Student: The target is a DUF192 domain-containing protein: MATAALPLPASAQQQTGPQPRLPTTQLSAGIHIIRAEVADTDATRRDGLMFRRELPGNDGMLFVFDQPDVQCFWMRNTLLPLSIAFIADDGTIVNIEDMAPQTEDPHCAKKPVRYALEMAQGWFNKHGIAAGKKLDGLP

The starting binder is a nanobody: QLQLVESGGGLVQAGGSLRLSCTASGSAYAMGWFRQGPGKEREFVAYIVTSSGSTYYADSVKGRFTISRDNAKNTLYLQMNSLKSEDTAVYYCAAKTSVSSVLDFVWGKGTRVTVSS

Predicted structure:
């Protein structure tokens, strides 16, 4: 009695652990220094901080897009509570959203953005950083 | 490549209703609607996760728009009630075909909705 196994859906082929640490760059928001891993390829942006178990201090991930667009993120497979800042081409923060772990609601930029910066949830609020603030050091 | 075809756009009087449809050529992990009004940027409207059926709405449309899906027809709907002039836009169907941190949408061609006063 043989039951043929159905092929797994494409979603079963995604990563099962965190991507390797990416090269970092230093960003600043006023006096506050950020050490951001840079996700600037399709693969590194896809994987992001999925499955990551810690994001200490002022560490984050900077997503760099090839052209400005309205970008959306979700937290599927993301274990850490994060905040995301959507950043326009000129380095100005457009909007910031808190994102609960392992949720699937979309978090979208309110205007076209070139960058998105993920930090531990609450990091922007703790440091008094809000929409309109300009970041320096962006690639 | 997944194909998305929108329909149901048109001219409608303020306070009226309109139902948009989007037929997909295959499955997606999530589907939604975005819109772009005259002289404005494209903005999120509504979104449904295929497996769970969970729905999400932009604040500007909550209580007026309802997103739904007919799995048998592989069709996404947007029921738009209590339409206002600021709802005038091209409405785009969007689908996410992969699991990733970034919601890389495949886009339809759009369907135009005009709300007259």
């Amino acid at each position: 009695m043989a039951t043929a196994a159905l092929p797994l859906p494409a979603s079963a082929q995604q990563q099962t652990g965190p991507q390797p640490r990416l090269p970092t760059t230093q960003l600043s928001a006023g006096i506050h220094i950020i050490r951001a891993e840079v996700a600037d390829t399709d693969a590194t942006r896809r994987d992001g901080l999925m499955f990551r178990r810690e994001l200490p201090g002022n560490d984050g991930m900077l997503f760099v897009f090839d052209q400005p667009d309205v970008q959306c993120f979700w937290m599927r497979n993301t274990l850490l509570p994060l905040s995301i800042a959507f950043i326009a081409d000129d380095g100005t923060i457009v909007n910031i959203e808190d994102m609960a772990p392992q949720t699937e609601d979309p978090h979208c930029a309110k205007k076209p953005v070139r960058y998105a910066l993920e930090m531990a949830q609450g990091w922007f609020n703790k440091h008094g950083i809000a929409a309109g603030k300009k970041l320096d050091g962006l690639p | 490549q997944l194909q998305l075809v929108e329909s149901g756009g048109g001219l409608v009087q303020a306070g009226g209703s309109l139902r948009l449809s989007c037929t997909a050529s295959g499955s997606a992990y999530a589907m939604g609607w975005f819109r772009q009004g005259p002289g404005k940027e494209r903005e999120f409207v509504a979104y449904i996760v295929t497996s769970s059926g969970s729905t999400y709405y932009a604040d500007s449309v909550k209580g007026r728009f309802t997103i739904s899906r007919d799995n048998a027809k592989n069709t996404l709907y947007l029921q738009m009630n209590s339409l206002k002039s600021e709802d005038t836009a091209v409405y785009y169907c969007a689908a996410k075909t992969s699991v990733s941190s970034v919601l890389d949408f495949v886009w339809g061609k759009g369907t135009r909705v005009t709300v007259s006063s």

How does it sit?

Tutor: Structures and outcomes here are computed, with no assay behind them. Numbering runs sequentially along each chain, not by an antibody scheme. The binder's Ser100, Ser101 and Leu103 form backbone hydrogen bonds along target Cys72 to Trp74, while binder Val102 rests against target Arg45, Phe63, Phe65 and Phe73. Binder Phe44, Tyr47 and Tyr56 gather around target Pro106, and binder Arg42 forms a salt bridge with target Asp69.

Student: Binder Tyr29 grazes target Trp74 and Arg76, and Val102 meets that phenylalanine cluster. Does Y29Q with V102P improve binding?

Tutor: No, predicted binding is neither better nor worse, so the baseline stays. Gln29 hydrogen-bonds to target Arg76, but Pro102 loses target Phe65 and binder Ser101 gives up some hydrogen bonding. Gains and losses may cancel.

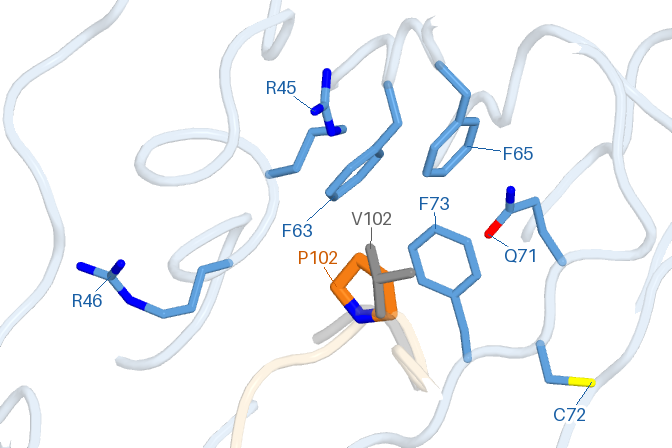
V102P, with the old side chain gray, the new one orange, and target residues including Arg45, Phe63 and Phe73 blue. The close-ups each come from a single predicted structure, whose polar contacts are dashed; only those that persist from model to model count as bonds in the text.

Student: Binder Val49 touches target Glu104, and Ser100 touches target Arg46 and Trp74. Do V49L and S100G, together with V102P, leave binding unchanged?

Tutor: No, predicted binding goes up, and this becomes the baseline. Leu49 now also reaches target Trp74, Gly100 keeps its backbone bond there, and Pro102 retains valine's contacts. Leucine's longer reach may help, though no mutation is isolated.

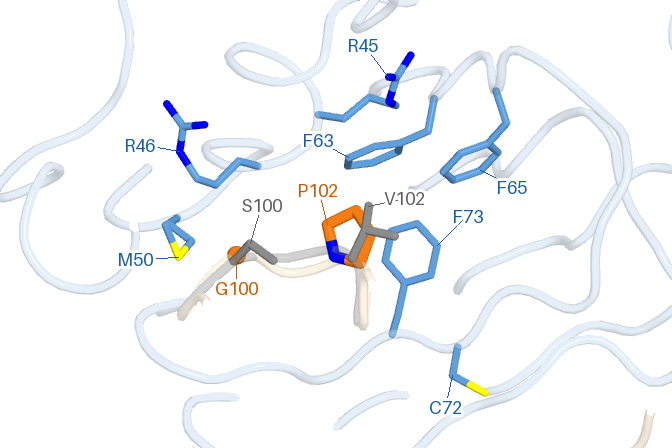
V102P and S100G beside target Arg45, Arg46 and Phe73.

Student: Binder Tyr47 lies against target Pro106, Ser98 brushes target Trp74, and Val99 contacts target Trp74 and Arg76. Do Y47N, S98G and V99W enhance binding?

Tutor: No, they greatly reduce predicted binding. The candidate cannot be placed reliably, so contacts offer no explanation. Losing an aromatic ring or crowding the loop could be responsible.

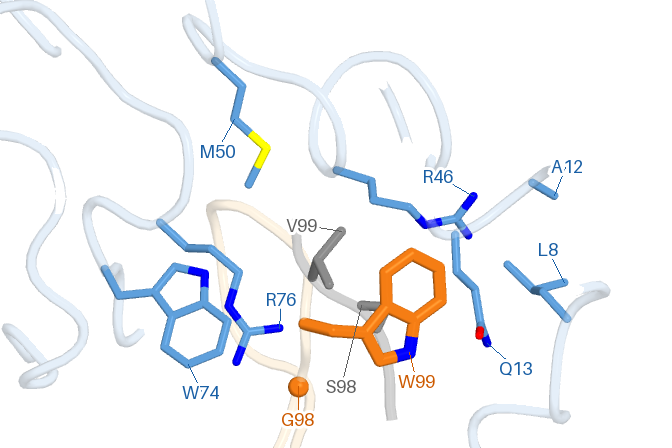
V99W and S98G near target Arg46, Trp74 and Arg76.

Student: Binder Tyr56 rests on target Asp105 and Pro106, while Thr97 has no consistent partner. Do Y56V and T97L make a weaker binder?

Tutor: Yes, it is predicted to be weaker. Val56 keeps the same neighbours and Leu97 gains none. Valine may cover them less fully than a ring, but either mutation could be the cause.

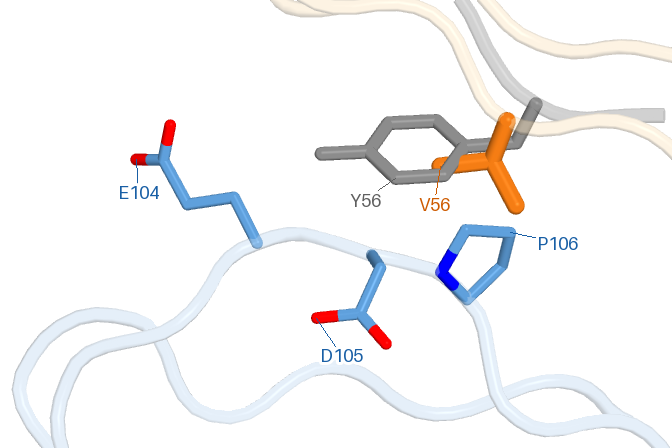
Y56V beside target Glu104, Asp105 and Pro106.

Student: Is S98G alone, at the serine skimming target Trp74, tolerated without loss of affinity?

Tutor: Yes, predicted affinity even improves, so it joins the baseline. Gly98 still hardly meets the target, but binder Tyr29 now leans on target Arg76, and binder Tyr47 hydrogen-bonds to the backbone of target Glu104. Glycine's flexibility may let the loop settle better.

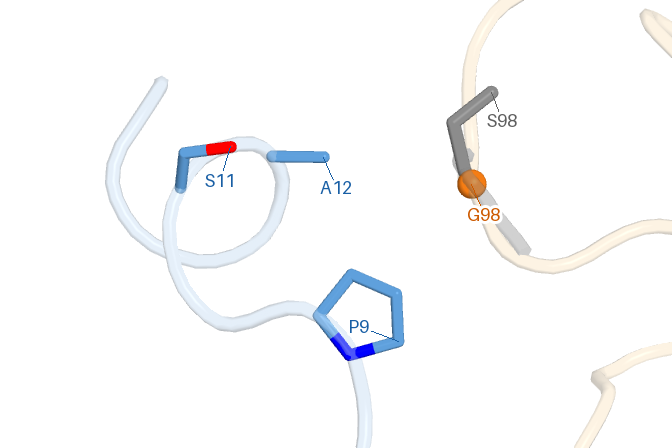
S98G near target Pro9, Ser11 and Ala12.

Student: With binder Tyr29 now against target Arg76, is Y29Q an improvement?

Tutor: No, modelled binding is about the same, and tyrosine stays. Gln29 replaces packing with a hydrogen bond to that arginine, while binder Val99 loses its backbone bond to target Trp74. It looks like an even trade.

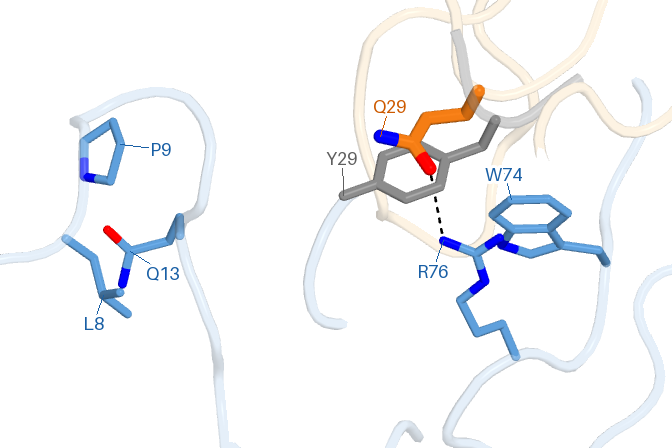
Y29Q near target Trp74 and Arg76.

Student: Does Y56F, at the ring covering target Asp105 and Pro106, leave binding unchanged?

Tutor: Yes, essentially unchanged in the prediction, so the baseline keeps Tyr56. Phenylalanine touches the same residues, suggesting that the hydroxyl contributes little.

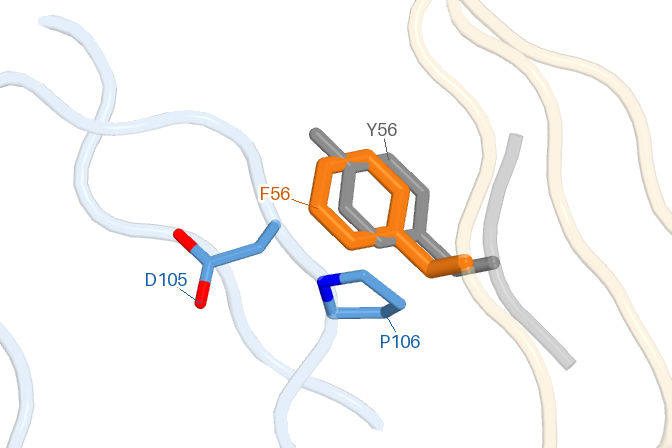
Y56F beside target Asp105 and Pro106.

Student: Binder Ala28 makes no lasting contact, and Lys96 lies against target Trp74. Do A28T and K96Y enhance binding?

Tutor: Yes, they enhance predicted binding, and both carry forward. Thr28 remains without a partner, while Tyr96 meets target Trp74. An aromatic ring plausibly suits tryptophan better than a flexible, charged lysine does, although threonine's share is unknown.

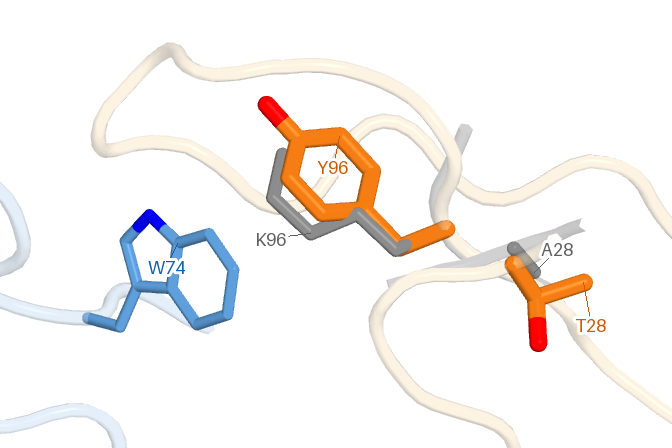
K96Y and A28T, shown with target Trp74.

Student: Does Y56N, replacing the tyrosine on target Asp105 and Pro106, weaken the binder?

Tutor: Yes, predicted binding is far weaker, and no dependable pose emerges. Since phenylalanine is tolerated here, the likely problem is exchanging a broad ring for a small polar amide.

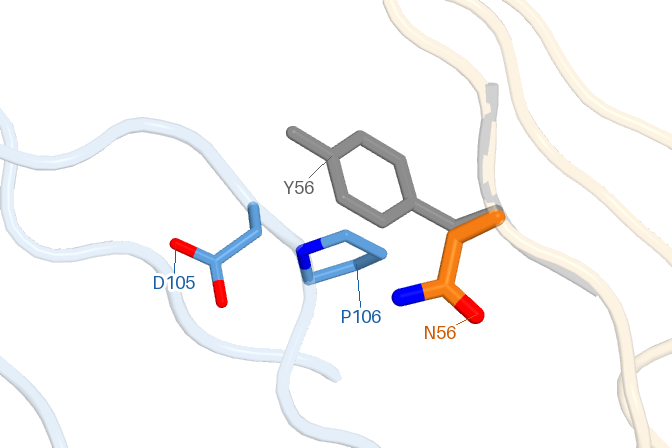
Y56N laid onto the earlier design's pose, beside target Asp105 and Pro106.

Student: Binder Leu49 touches target Trp74 and Glu104; Pro102 touches target Arg45, Phe63 and Phe73; and Leu103 lines target Cys72 to Trp74. Are L49Q, P102Q and L103I tolerated?

Tutor: No, much predicted affinity is lost. Gln49 bonds to the backbone of target Glu104 but leaves Trp74. Gln102 bonds to target Gln71 but leaves Arg45 and Phe63. Ile103 keeps leucine's contacts. The new hydrogen bonds apparently fail to repay the lost nonpolar packing.

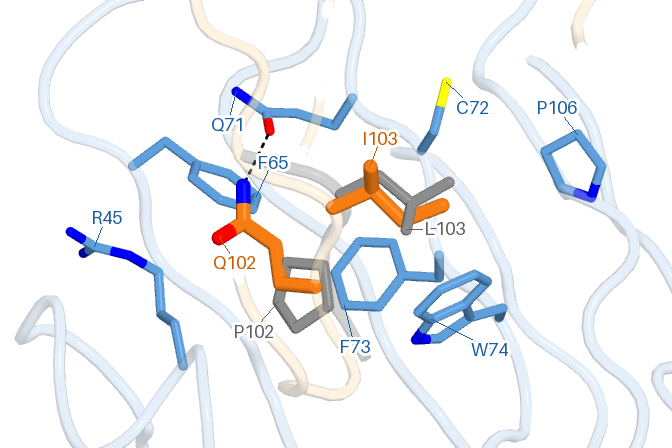
P102Q and L103I near target Gln71, Phe73 and Trp74.

Student: Binder Ser101 pairs backbones with target Trp74, and binder Phe105 rests on target Cys72. Do S101L and F105I improve binding?

Tutor: No, a large regression is predicted. Ile105 keeps its partner, and Leu101 reaches target Met50, Phe63 and Phe73, but the backbone bond to Trp74 disappears and the pose shifts. Leucine may be too bulky to preserve the loop's alignment.

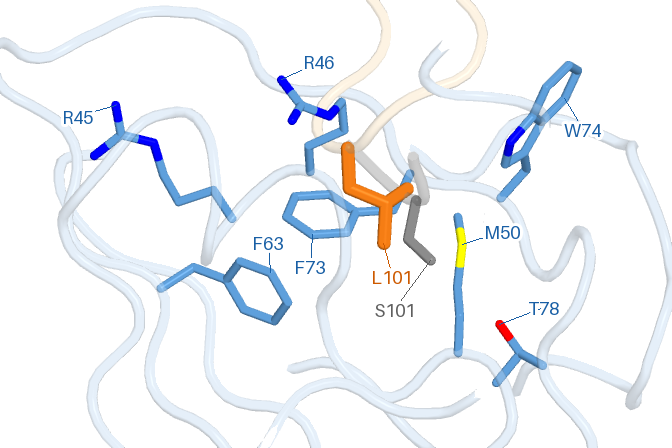
S101L among target Arg46, Met50, Phe63 and Trp74.

Student: Binder Asp104 has no regular contact with the target. Does D104N leave binding unchanged?

Tutor: No, computed binding goes down. Asn104 only grazes target Gln71, which does not explain the drop. The negative charge may matter at a distance or help shape the loop.

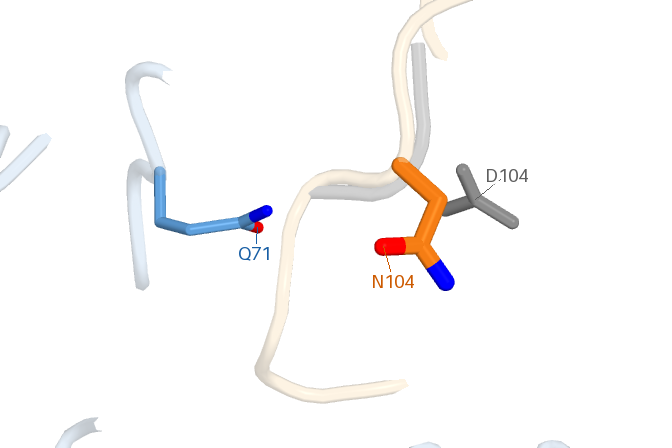
D104N near target Gln71.

Student: Binder Leu49 and Tyr96 both touch target Trp74. Do L49V and Y96A enhance binding?

Tutor: No, they reduce predicted binding. Val49 retains only target Glu104, and Ala96 loses steady contact. Neither reaches the tryptophan, which suggests that covering it matters.

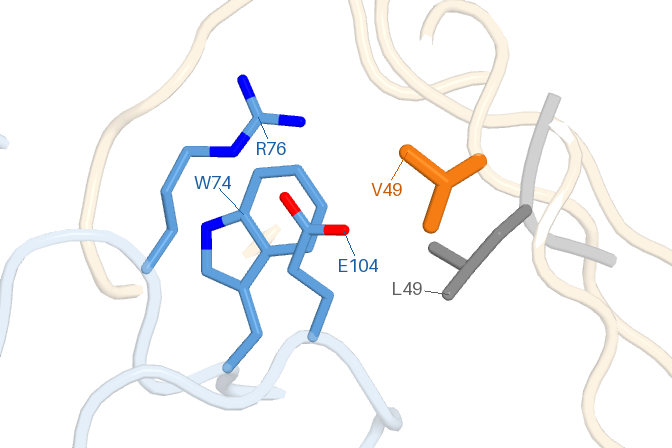
L49V near target Trp74, Arg76 and Glu104.

Student: In this baseline, binder Tyr29 contacts target Leu8, Pro9 and Arg76, while Thr97 skims target Pro9. Do Y29Q and T97N make a weaker binder?

Tutor: No, a stronger one is predicted, and it becomes the baseline. Gln29 hydrogen-bonds to target Arg76, and Asn97 has no stable partner. Y29Q alone makes that bond in the earlier setting without benefit, so the gain may depend on Asn97 or the changed background.

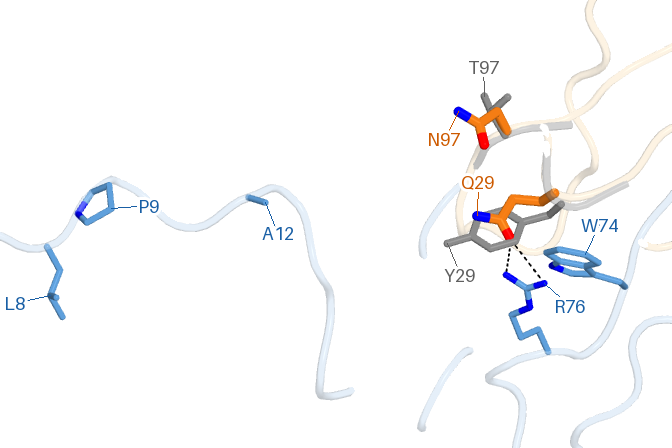
Y29Q and T97N near target Leu8, Pro9 and Arg76.

Student: Binder Gln29 bonds to target Arg76, Leu49 spans target Trp74 and Glu104, and Pro102 meets target Arg45, Phe63 and Phe73. Are Q29Y, L49T and P102V tolerated?

Tutor: No, predicted affinity falls sharply. Tyr29 trades the hydrogen bond for packing, Thr49 loses target Trp74, and Val102 adds target Phe65. Uncovering the tryptophan and giving up proline's rigidity may both contribute.

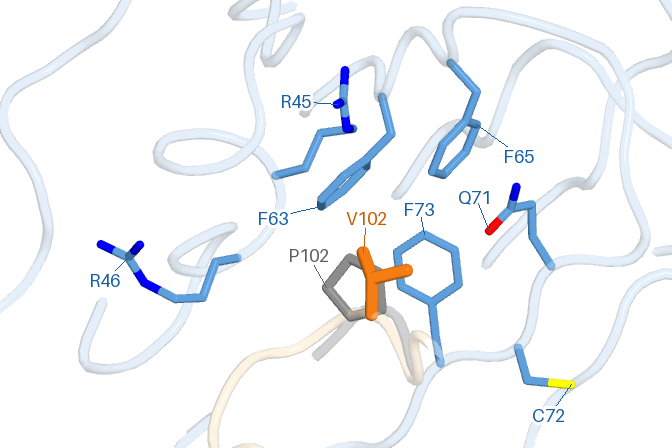
P102V beside target Arg45, Phe63, Phe65 and Phe73.

Student: Binder Gly100 makes a backbone bond to target Trp74, and Pro102 occupies that same aromatic patch. Do G100W and P102L improve binding?

Tutor: No, the prediction is much worse. Trp100 keeps the bond and leans on target Arg46, which also gains a salt bridge with binder Asp104. Leu102 exchanges target Phe63 for Phe65. These contacts do not account for the loss; perhaps glycine and proline support a loop shape that larger residues strain.

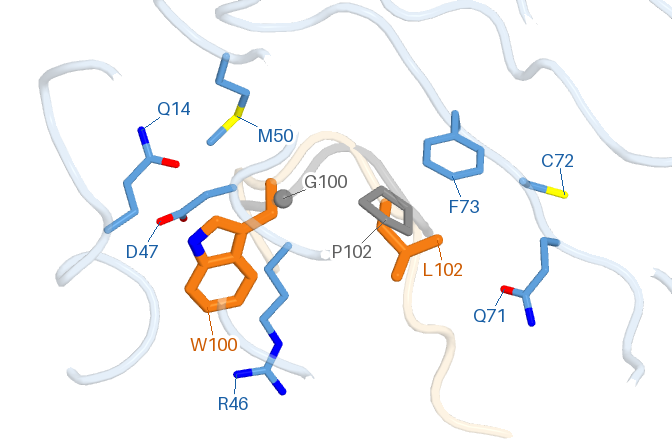
P102L and G100W near target Arg46, Met50 and Phe73.

Student: Which design is best overall?

Tutor: The one carrying A28T, Y29Q, V49L, K96Y, T97N, S98G, S100G and V102P. It is predicted to bind far better than the start, with a confidently modelled interface. Its sequence is: QLQLVESGGGLVQAGGSLRLSCTASGSTQAMGWFRQGPGKEREFVAYILTSSGSTYYADSVKGRFTISRDNAKNTLYLQMNSLKSEDTAVYYCAAYNGVGSPLDFVWGKGTRVTVSS

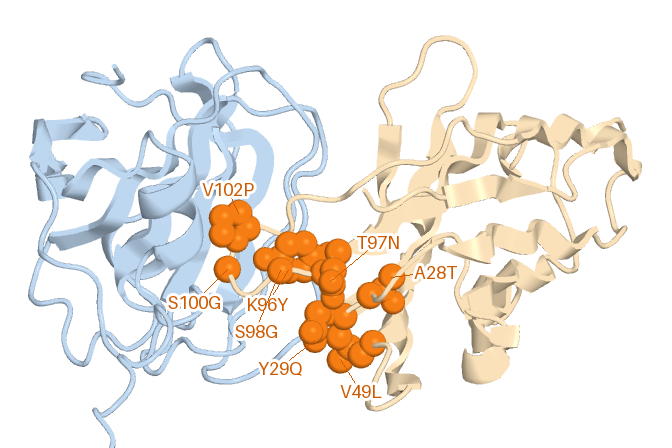
The whole final complex, with the target pale blue, the binder pale orange, and side chains that differ from the start as orange spheres.

Student: What does this target want from a binder?

Tutor: The predictions favor a compact binder loop, with glycines at 98 and 100, Ser101 and Leu103 pairing backbones with target Trp74 and Cys72, and Pro102 against target Phe63 and Phe73. They favor flanking target Trp74 with a long nonpolar side chain at binder position 49 and an aromatic one at 96, and covering target Pro106 with rings at binder positions 47 and 56. Binder Asp104 is worth keeping, and Gln29 suits target Arg76 in the final setting. The salt bridge from binder Arg42 persists, though no mutation tests it.

They disfavor small replacements for those rings, short or polar residues at 49, and added bulk at 100 to 102, even when it brings new contacts. Many of these preferences come from combined mutations, so they are best followed together.